The target was the ATP-dependent Clp protease proteolytic subunit from Pseudonocardiaceae.

Target sequence: MAASYSDPLFGRMFEGRIVVLGGEVDDTVAGAIVSQLVLLDRASPTEDIRLYITSPGGSLSAGFAIHDAMNQVSADVSTWAVGFVGSVAQFLLCAGAPGKRYALPTARIAMRQPRPTLPATDVAAHSDLYEGWQRELVELTARRTGRDPATVARDLRDGRTMSAMEAKEYGIVDHVVAATRSAPQNN

Starting minibinder sequence: STNELYKLFGKILFSEVYSYLKSRGEDKKADELEKAFKEYLKTNVNLNTLMDFADKILEIINK

In silico complex, binder last:
């Protein structure tokens, strides 16, 4: 018997129902995240899944695929901000199950417009598509935070960066995790 | 393009589980997984069909 490095995704999934979104969001990362969410949900559709997020953002369309999976699965998906969480990753943070959105105490959360992944000439040719995605990002974020869409749009344009407590006050998360060195279950 | 995205997602899911099964010497289950993946690819795929594929994966694993 050998614990193979070819087994890291599957072994991690069954040990704790923990999914980690780290680094830039693209289609390959989204596929890994969606696959984990879907498999964990089908294995235990009534037990929470924990989605830890430490990511500067990335592709809007890949982010929406993760968002769709978070909403479609039967299990609640809790979200946990660790380190820096920006752009589309900040959107995914606020899209966690109601009451189950967390930030670690030193997390930094940035509202930033996702950057086009296409050359400027291709962006102009696809402007209606990007406008539609950006509008939906604003609307969904507004619903999830309770902020009006104009405020959300401005904060995304300006690159508003928040501490964990500011993100709670804004409505991006529900809880800031208390820092403790004693027991894992002291909240 | 949604169909192509979920073909990629299904491939990623298939590849991870296939690697797991092979690493454990579960060749028969890996063959069943390949058949299930081929069935997944036969039609337009989406998130719902990916979830159905996940159900099938769990049936195979839990035999």
């Amino acid at each position: 018997m050998a614990a193979s490095y070819s087994d890291p995704l599957f072994g991690r999934m069954f040990e704790g129902r923990i999914v980690v979104l780290g680094g830039e969001v693209d289609d390959t990362v989204a596929g890994a995240i969606v696959s984990q969410l879907v498999l964990l949900d089908r294995a235990s559709p009534t037990e929470d899944i924990r989605l830890y997020i430490t990511s500067p953002g990335g592709s809007l369309s890949a982010g929406f695929a993760i968002h769709d999976a978070m909403n479609q699965v039967s299990a609640d998906v809790s979200t946990w901000a660790v380190g820096f969480v920006g752009s589309v990753a900040q959107f995914l943070l606020c899209a966690g199950a109601p009451g189950k959105r967390y930030a670690l105490p030193t997390a930094r959360i940035a509202m930033r417009q996702p950057r086009p992944t296409l050359p400027a000439t291709d962006v102009a040719a696809h402007s209606d598509l990007y406008e539609g995605w950006q509008r939906e990002l604003v609307e969904l974020t507004a619903r999830r935070t309770g902020r009006d869409p104009a405020t959300v749009a401005r904060d995304l344009r300006d690159g508003r960066t928040m501490s964990a407590m500011e993100a709670k006050e804004y409505g991006i998360v529900d809880h800031v995790v208390a820092a403790t060195r004693s027991a894992p279950q002291n909240n | 393009s949604t169909n192509e995205l979920y073909k990629l997602f299904g491939k990623i899911l298939f590849s991870e589980v296939y690697s797991y099964l092979k690493s454990r010497g579960e060749d028969k289950k890996a063959d069943e997984l390949e058949k299930a993946f081929k069935e997944y690819l036969k039609t337009n795929v989406n998130l719902n069909t990916l979830m159905d594929f996940a159900d099938k994966i769990l049936e195979i694993i839990n035999k």

All structures were predicted, and every binding outcome was computed from those models rather than measured.

Round 1 made I12T in helix 1 of the starting design, the first parent, and gave a predicted loss in binding. Binder Ile12 had rested against target Thr28 and Gly31, whereas threonine reached only Gly31. Binder Ile57 also lost contact with target Leu39. The smaller, more polar side chain probably covered this part of the target helix less well, and the parent was kept.

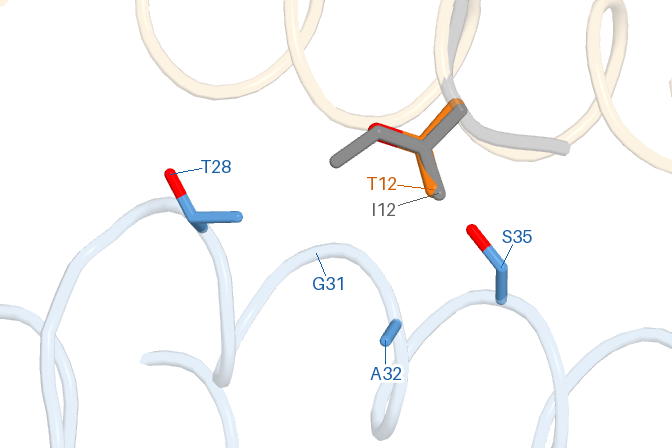
I12T near target Thr28, Gly31, Ala32 and Ser35, with the old side chain in gray, the new one in orange and target residues in blue. Only one of the repeated predictions is pictured each time, with dashes for its possible hydrogen bonds; only those that persist from model to model count as bonds in the text.

Round 2 paired M51Q with A54F in helix 3 and was predicted to diminish binding sharply. In the parent, Met51 lay against target Val38, Arg42, Gln72 and Val73, and Ala54 against target Val38, Leu39 and Arg42. The mutant could not be placed reliably on the target. Added polarity at 51 or crowding at 54 could have been responsible, and both mutations were dropped.

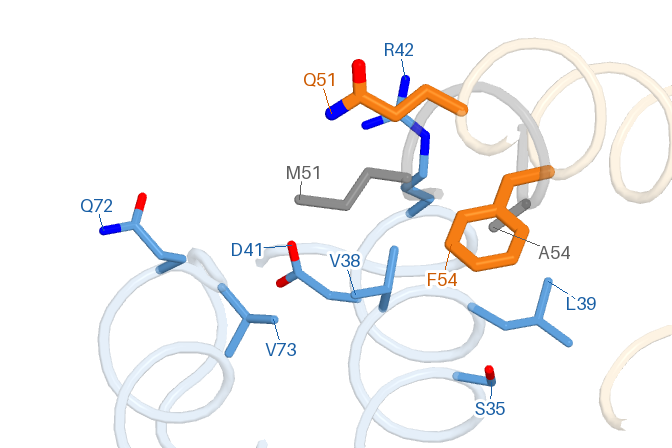
A54F and M51Q with target Val38, Leu39, Arg42, Gln72 and Val73.

In round 3, L5R and L8V left predicted binding about the same. Both binder leucines had touched target Asp27. The new Arg5 formed a salt bridge with that aspartate and a hydrogen bond to target Ser61, while the shorter Val8 had no consistent partner. A gain at one position may have offset a loss at the other. The parent stayed.

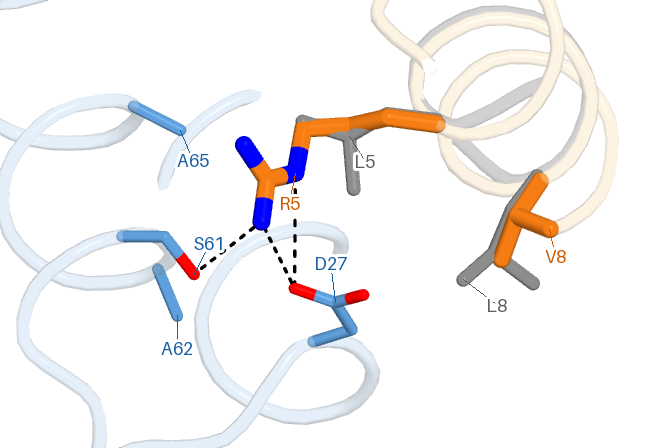
L5R and L8V beside target Asp27, Ser61, Ala62 and Ala65.

Round 4 combined L13A, L47I and M51R, and the modelled interaction became much weaker. Binder Leu13 had contacted target Ser35, and binder Leu47 had covered target Asp68, Ala69 and Gln72. No dependable model of the new complex emerged. Arginine at 51 might have been repelled by target Arg42, but trimming residue 13 or reshaping residue 47 could also have hurt. None was kept.

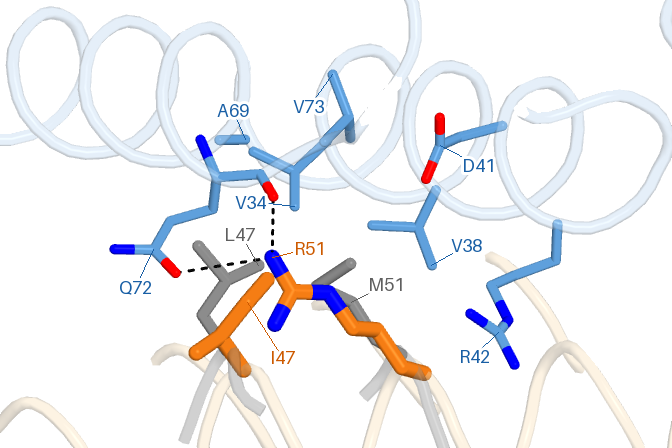
M51R and L47I among target Val38, Arg42, Ala69, Gln72 and Val73.

I12G and D55Q, in round 5, were expected to reduce affinity. Glycine gave up the contacts of binder Ile12 with target Thr28 and Gly31. Binder Gln55 still touched target Arg42 but, being neutral, could not retain the salt bridge. Binder Leu8, Ala54 and Ile57 also lost their respective contacts with target Asp27, Arg42 and Leu39. Lost packing and lost charge pairing were both plausible causes, and the pair was discarded.

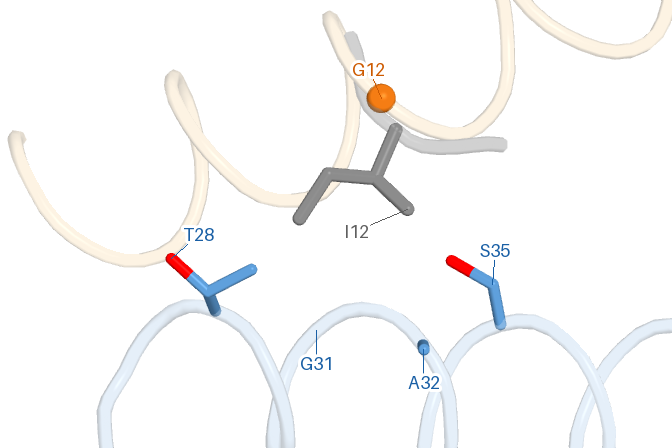
I12G next to target Thr28, Gly31, Ala32 and Ser35.

Round 6 introduced N48Y, L50I and I57E, with a large predicted loss. In the parent, Asn48 hydrogen-bonded to target Gln72, Leu50 only grazed target Val34 and Val38, and Ile57 leaned on target Leu39. The mutant's placement was too uncertain to read contacts from. Removing the asparagine or setting a charge beside a leucine may have been costly, and the parent was unchanged.

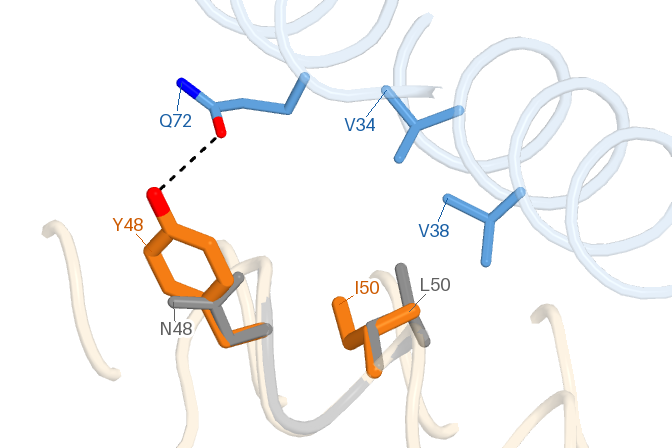
N48Y and L50I with target Val34, Val38 and Gln72.

Round 7 tested L5R alone, which was predicted to boost binding. Where leucine had simply lain against target Asp27, arginine formed a salt bridge with it and also reached target Ser61, adding packing and a hydrogen bond. A long, positive side chain appeared to suit this acidic, polar patch. The comparison with round 3 implied that L8V had cancelled the benefit there. The L5R design became the parent.

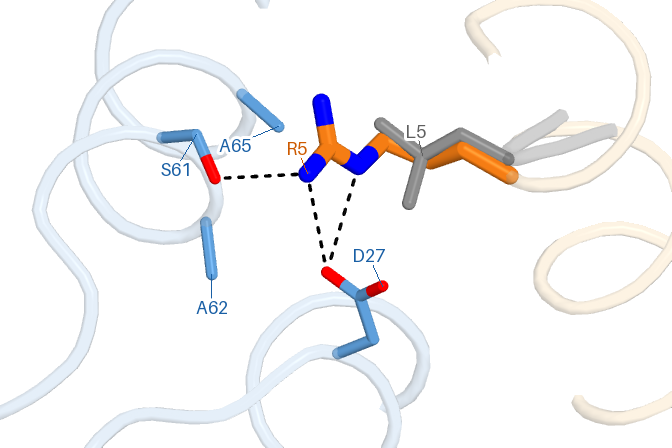
L5R beside target Asp27, Ser61, Ala62 and Ala65.

With Y6R and E16Q in round 8, the modelled interaction grew far weaker. Binder Tyr6 had only brushed target Ala65, and arginine found no lasting contact. Binder Glu16 had skimmed target Phe10, while glutamine settled against target Leu9. Elsewhere, binder Ile12, Leu47 and Met51 lost contact with target Ala32, Asp68 and Gln72, respectively. The local changes did not explain so large an effect, and neither mutation was retained.

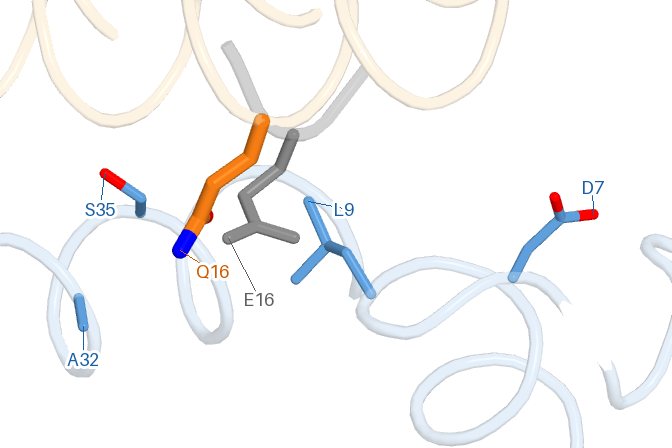
E16Q near target Asp7, Leu9, Ala32 and Ser35.

Round 9 made F9Q and L47F and was expected to reduce affinity. The ring of binder Phe9 had spanned target Ala30, Gly31, Val34 and Ala65. Glutamine hydrogen-bonded to target Ser35 and the Gly31 backbone but lost both alanines, suggesting that polar bonds were a poor trade for nonpolar coverage. However, binder residue 47 also exchanged target Asp68 for Val38, and binder Arg5 left target Asp27 and Ser61 to pair with Asp68. The cause was not isolated, and the parent stood.

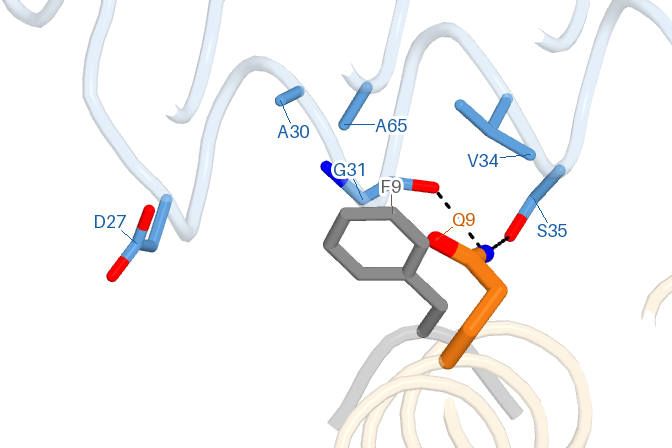
F9Q among target Ala30, Gly31, Val34, Ser35 and Ala65.

I61M, in round 10, made no appreciable difference to predicted affinity. Binder Ile61 in helix 3 had scarcely reached target Phe10, and the longer methionine lay against it. That closer contact brought no evident benefit in this parent, so the mutation was not adopted.

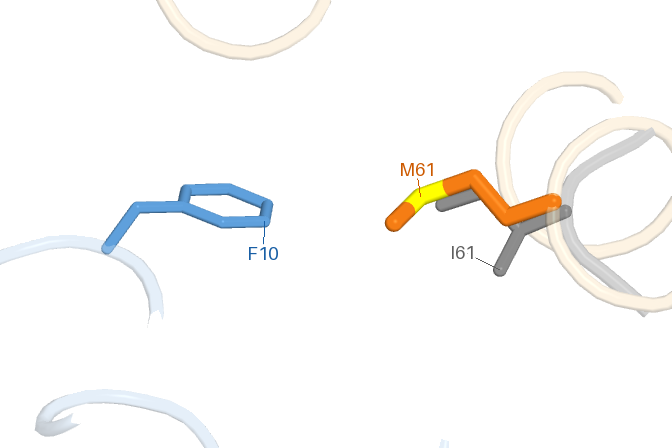
I61M beside target Phe10.

Round 11 combined E16M, M51F and I57V, and the modelled interaction became stronger. Binder Met16 packed against target Tyr5 and Gln36, where glutamate had made little contact. Binder Phe51 kept methionine's contacts with target Val38, Arg42 and Gln72 and also reached Val73, while binder Val57 still met target Leu39. Binder Arg5 gained a hydrogen bond to the target Ser61 backbone, although binder Ala54 lost target Val38 and Leu39. Fuller nonpolar packing at 16 and 51 was a plausible explanation, but no single mutation could be credited. All three passed into the new parent.

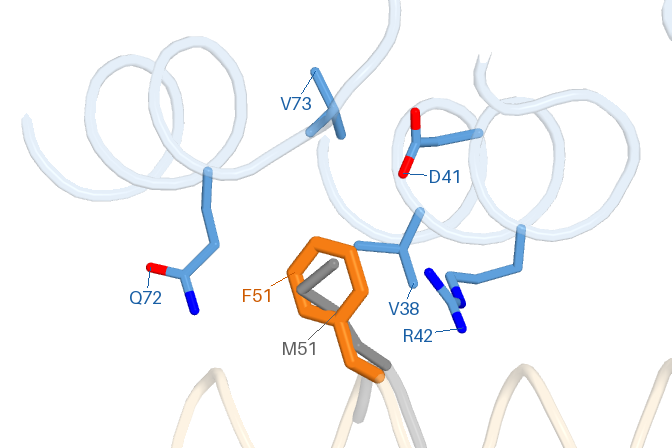
M51F with target Val38, Asp41, Arg42, Gln72 and Val73.

In round 12, L50R and L58Y produced a large predicted loss. Binder Leu58 had sat against target Leu39, Arg42 and Ala43, and binder Leu50 at the fringe of target Val34 and Val38. Modelling gave no trustworthy arrangement for the mutant, so a charge near the valines and an oversized ring at 58 remained only possible causes. Both mutations were set aside.

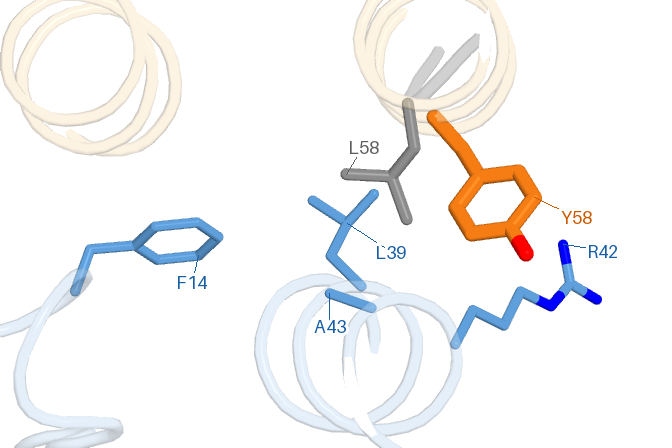
L58Y near target Phe14, Leu39, Arg42 and Ala43.

Round 13 paired T43I with I61M and was expected to enhance affinity. Binder residue 43, in a loop, made no persistent target contact before or after. Binder Met61 reached target Phe10, which isoleucine had not held, while binder Val57 slipped off target Leu39. Because I61M had been neutral in round 10, the benefit may have depended on the round 11 mutations or on an indirect effect of the loop change. The contacts did not settle this. Both mutations joined the parent.

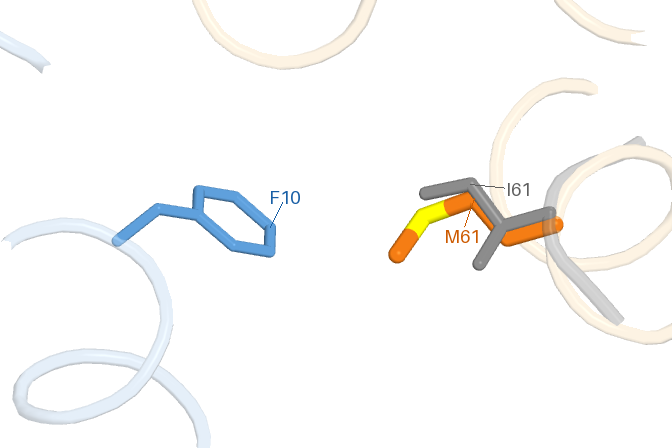
I61M with target Phe10.

M16I, D55Q and L58Y followed in round 14 and were predicted to diminish binding greatly. Binder Ile16 kept target Phe10 but lacked methionine's reach to Tyr5 and Gln36. Binder Gln55 lost the salt bridge to target Arg42, and binder Tyr58 retained target Phe14, Arg42 and Ala43 but not Leu39. Binder Phe51 also came away from Arg42. New contacts elsewhere, including binder Ser23 with target Asp7, apparently could not compensate, and the parent was retained.

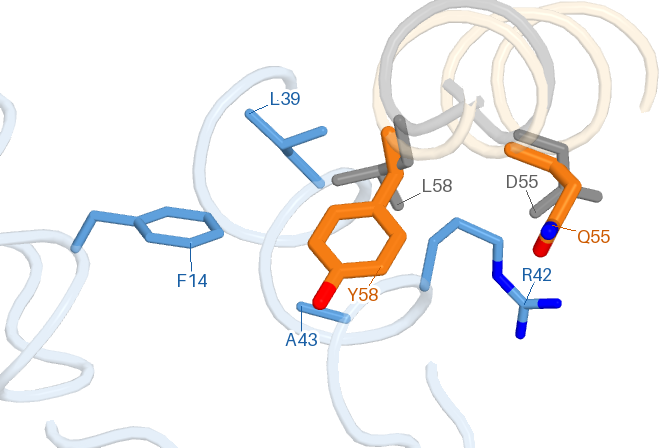
L58Y and D55Q beside target Phe14, Leu39, Arg42 and Ala43.

Round 15 introduced Y6M, S19L and L58Q, and the modelled interaction weakened markedly. Binder residue 6 lost its faint contact with target Ala65, while residue 19 went from grazing target Tyr5 to resting on target Ser6. Binder Gln58 hydrogen-bonded to the target Leu39 backbone but gave up leucine's packing against Phe14 and Leu39. Binder Met61 and Arg5 also lost target Phe10 and Ala65, respectively, although binder Val57 regained Leu39. Thinner nonpolar packing near the end of helix 3 may have contributed, and nothing was carried forward.

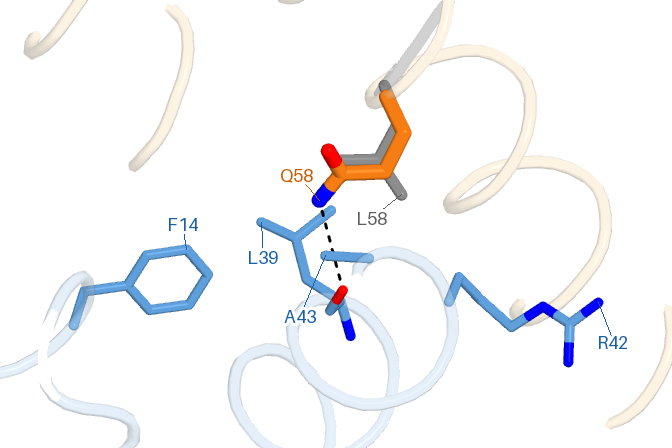
L58Q with target Phe14, Leu39, Arg42 and Ala43.

In round 16, R5V, I12M and L50Y were expected to reduce affinity substantially. Valine lost all of binder Arg5's interactions with target Asp27, Ser61 and Ala65. Binder Met12 touched the same residues as isoleucine. Binder Tyr50 pressed against target Val34 and Val38 and hydrogen-bonded to Ser35, but binder Phe9, Leu47 and Asn48 lost their respective links to target Ala30, Asp68 and Gln72. Given round 7, removing the arginine probably mattered, and the tyrosine may also have displaced its neighbours. The parent remained.

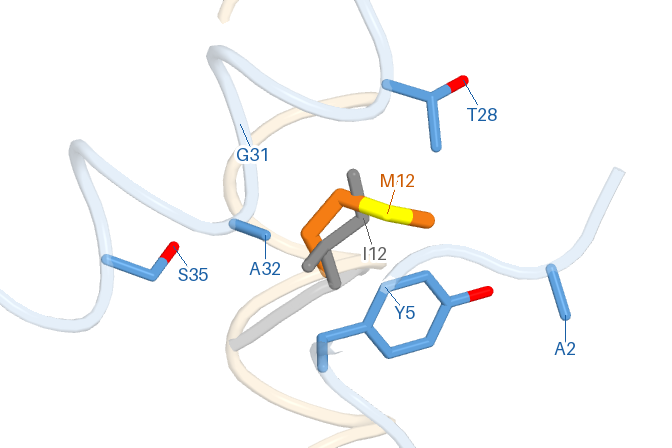
I12M among target Ala2, Tyr5, Thr28, Gly31, Ala32 and Ser35.

Round 17 made R5A, A54V and L58A, and the predicted loss was large. Alanine removed the charge that binder Arg5 had offered target Asp27, along with most of the Leu58 side chain that had met target Phe14, Leu39, Arg42 and Ala43. Valine added bulk where binder Ala54 adjoined target Leu39. Any of these could have contributed, but the mutant had no reliable binding geometry to inspect, and it was dropped.

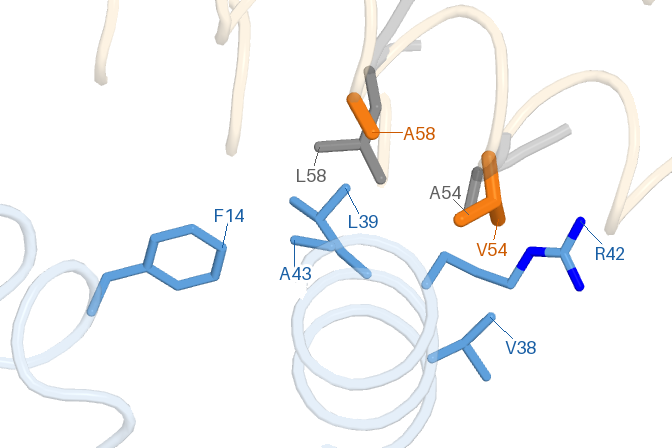
L58A and A54V near target Phe14, Val38, Leu39, Arg42 and Ala43.

The best design overall came from round 13 and carried L5R, E16M, T43I, M51F, I57V and I61M. It showed a large predicted gain over the start, and its interface was modelled with confidence.

Final sequence: STNERYKLFGKILFSMVYSYLKSRGEDKKADELEKAFKEYLKINVNLNTLFDFADKVLEIMNK

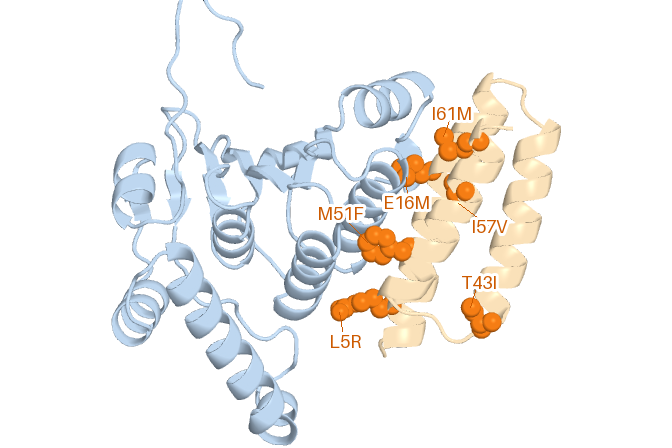
The whole final complex, with the target in pale blue, the binder in pale orange and side chains that differ from the start as orange spheres.

The predictions favored a largely nonpolar face on binder helices 1 and 3, with charged partners for target Asp27 and Arg42. On helix 1, the clearest preference was for arginine at 5, beside target Asp27 and Ser61, supported by leucine rather than valine at 8. Binder Phe9 and Ile12 supplied nonpolar bulk over the small residues around target Gly31, and binder Leu13 met target Ser35 and Leu39. Binder Met16, Val17 and Tyr20, joined by Met61 from helix 3, gathered around target Phe10.

On helix 3, the favored design placed Leu47 and a hydrogen-bonding Asn48 at target Gln72, and an aromatic Phe51 against target Val38 and Val73. It kept a small Ala54, an acidic Asp55 opposite target Arg42, and an aliphatic Leu58 against target Phe14 and Leu39. These preferences were less certain because they came from combined mutations.

The predictions argued against shrinking binder residue 12 and, more tentatively, against polar residues at 9 or 51, added bulk at 54, neutralizing Asp55, or replacing Leu50 or Leu58. Designs that gained hydrogen bonds while giving up established packing or salt bridges were predicted to bind more weakly.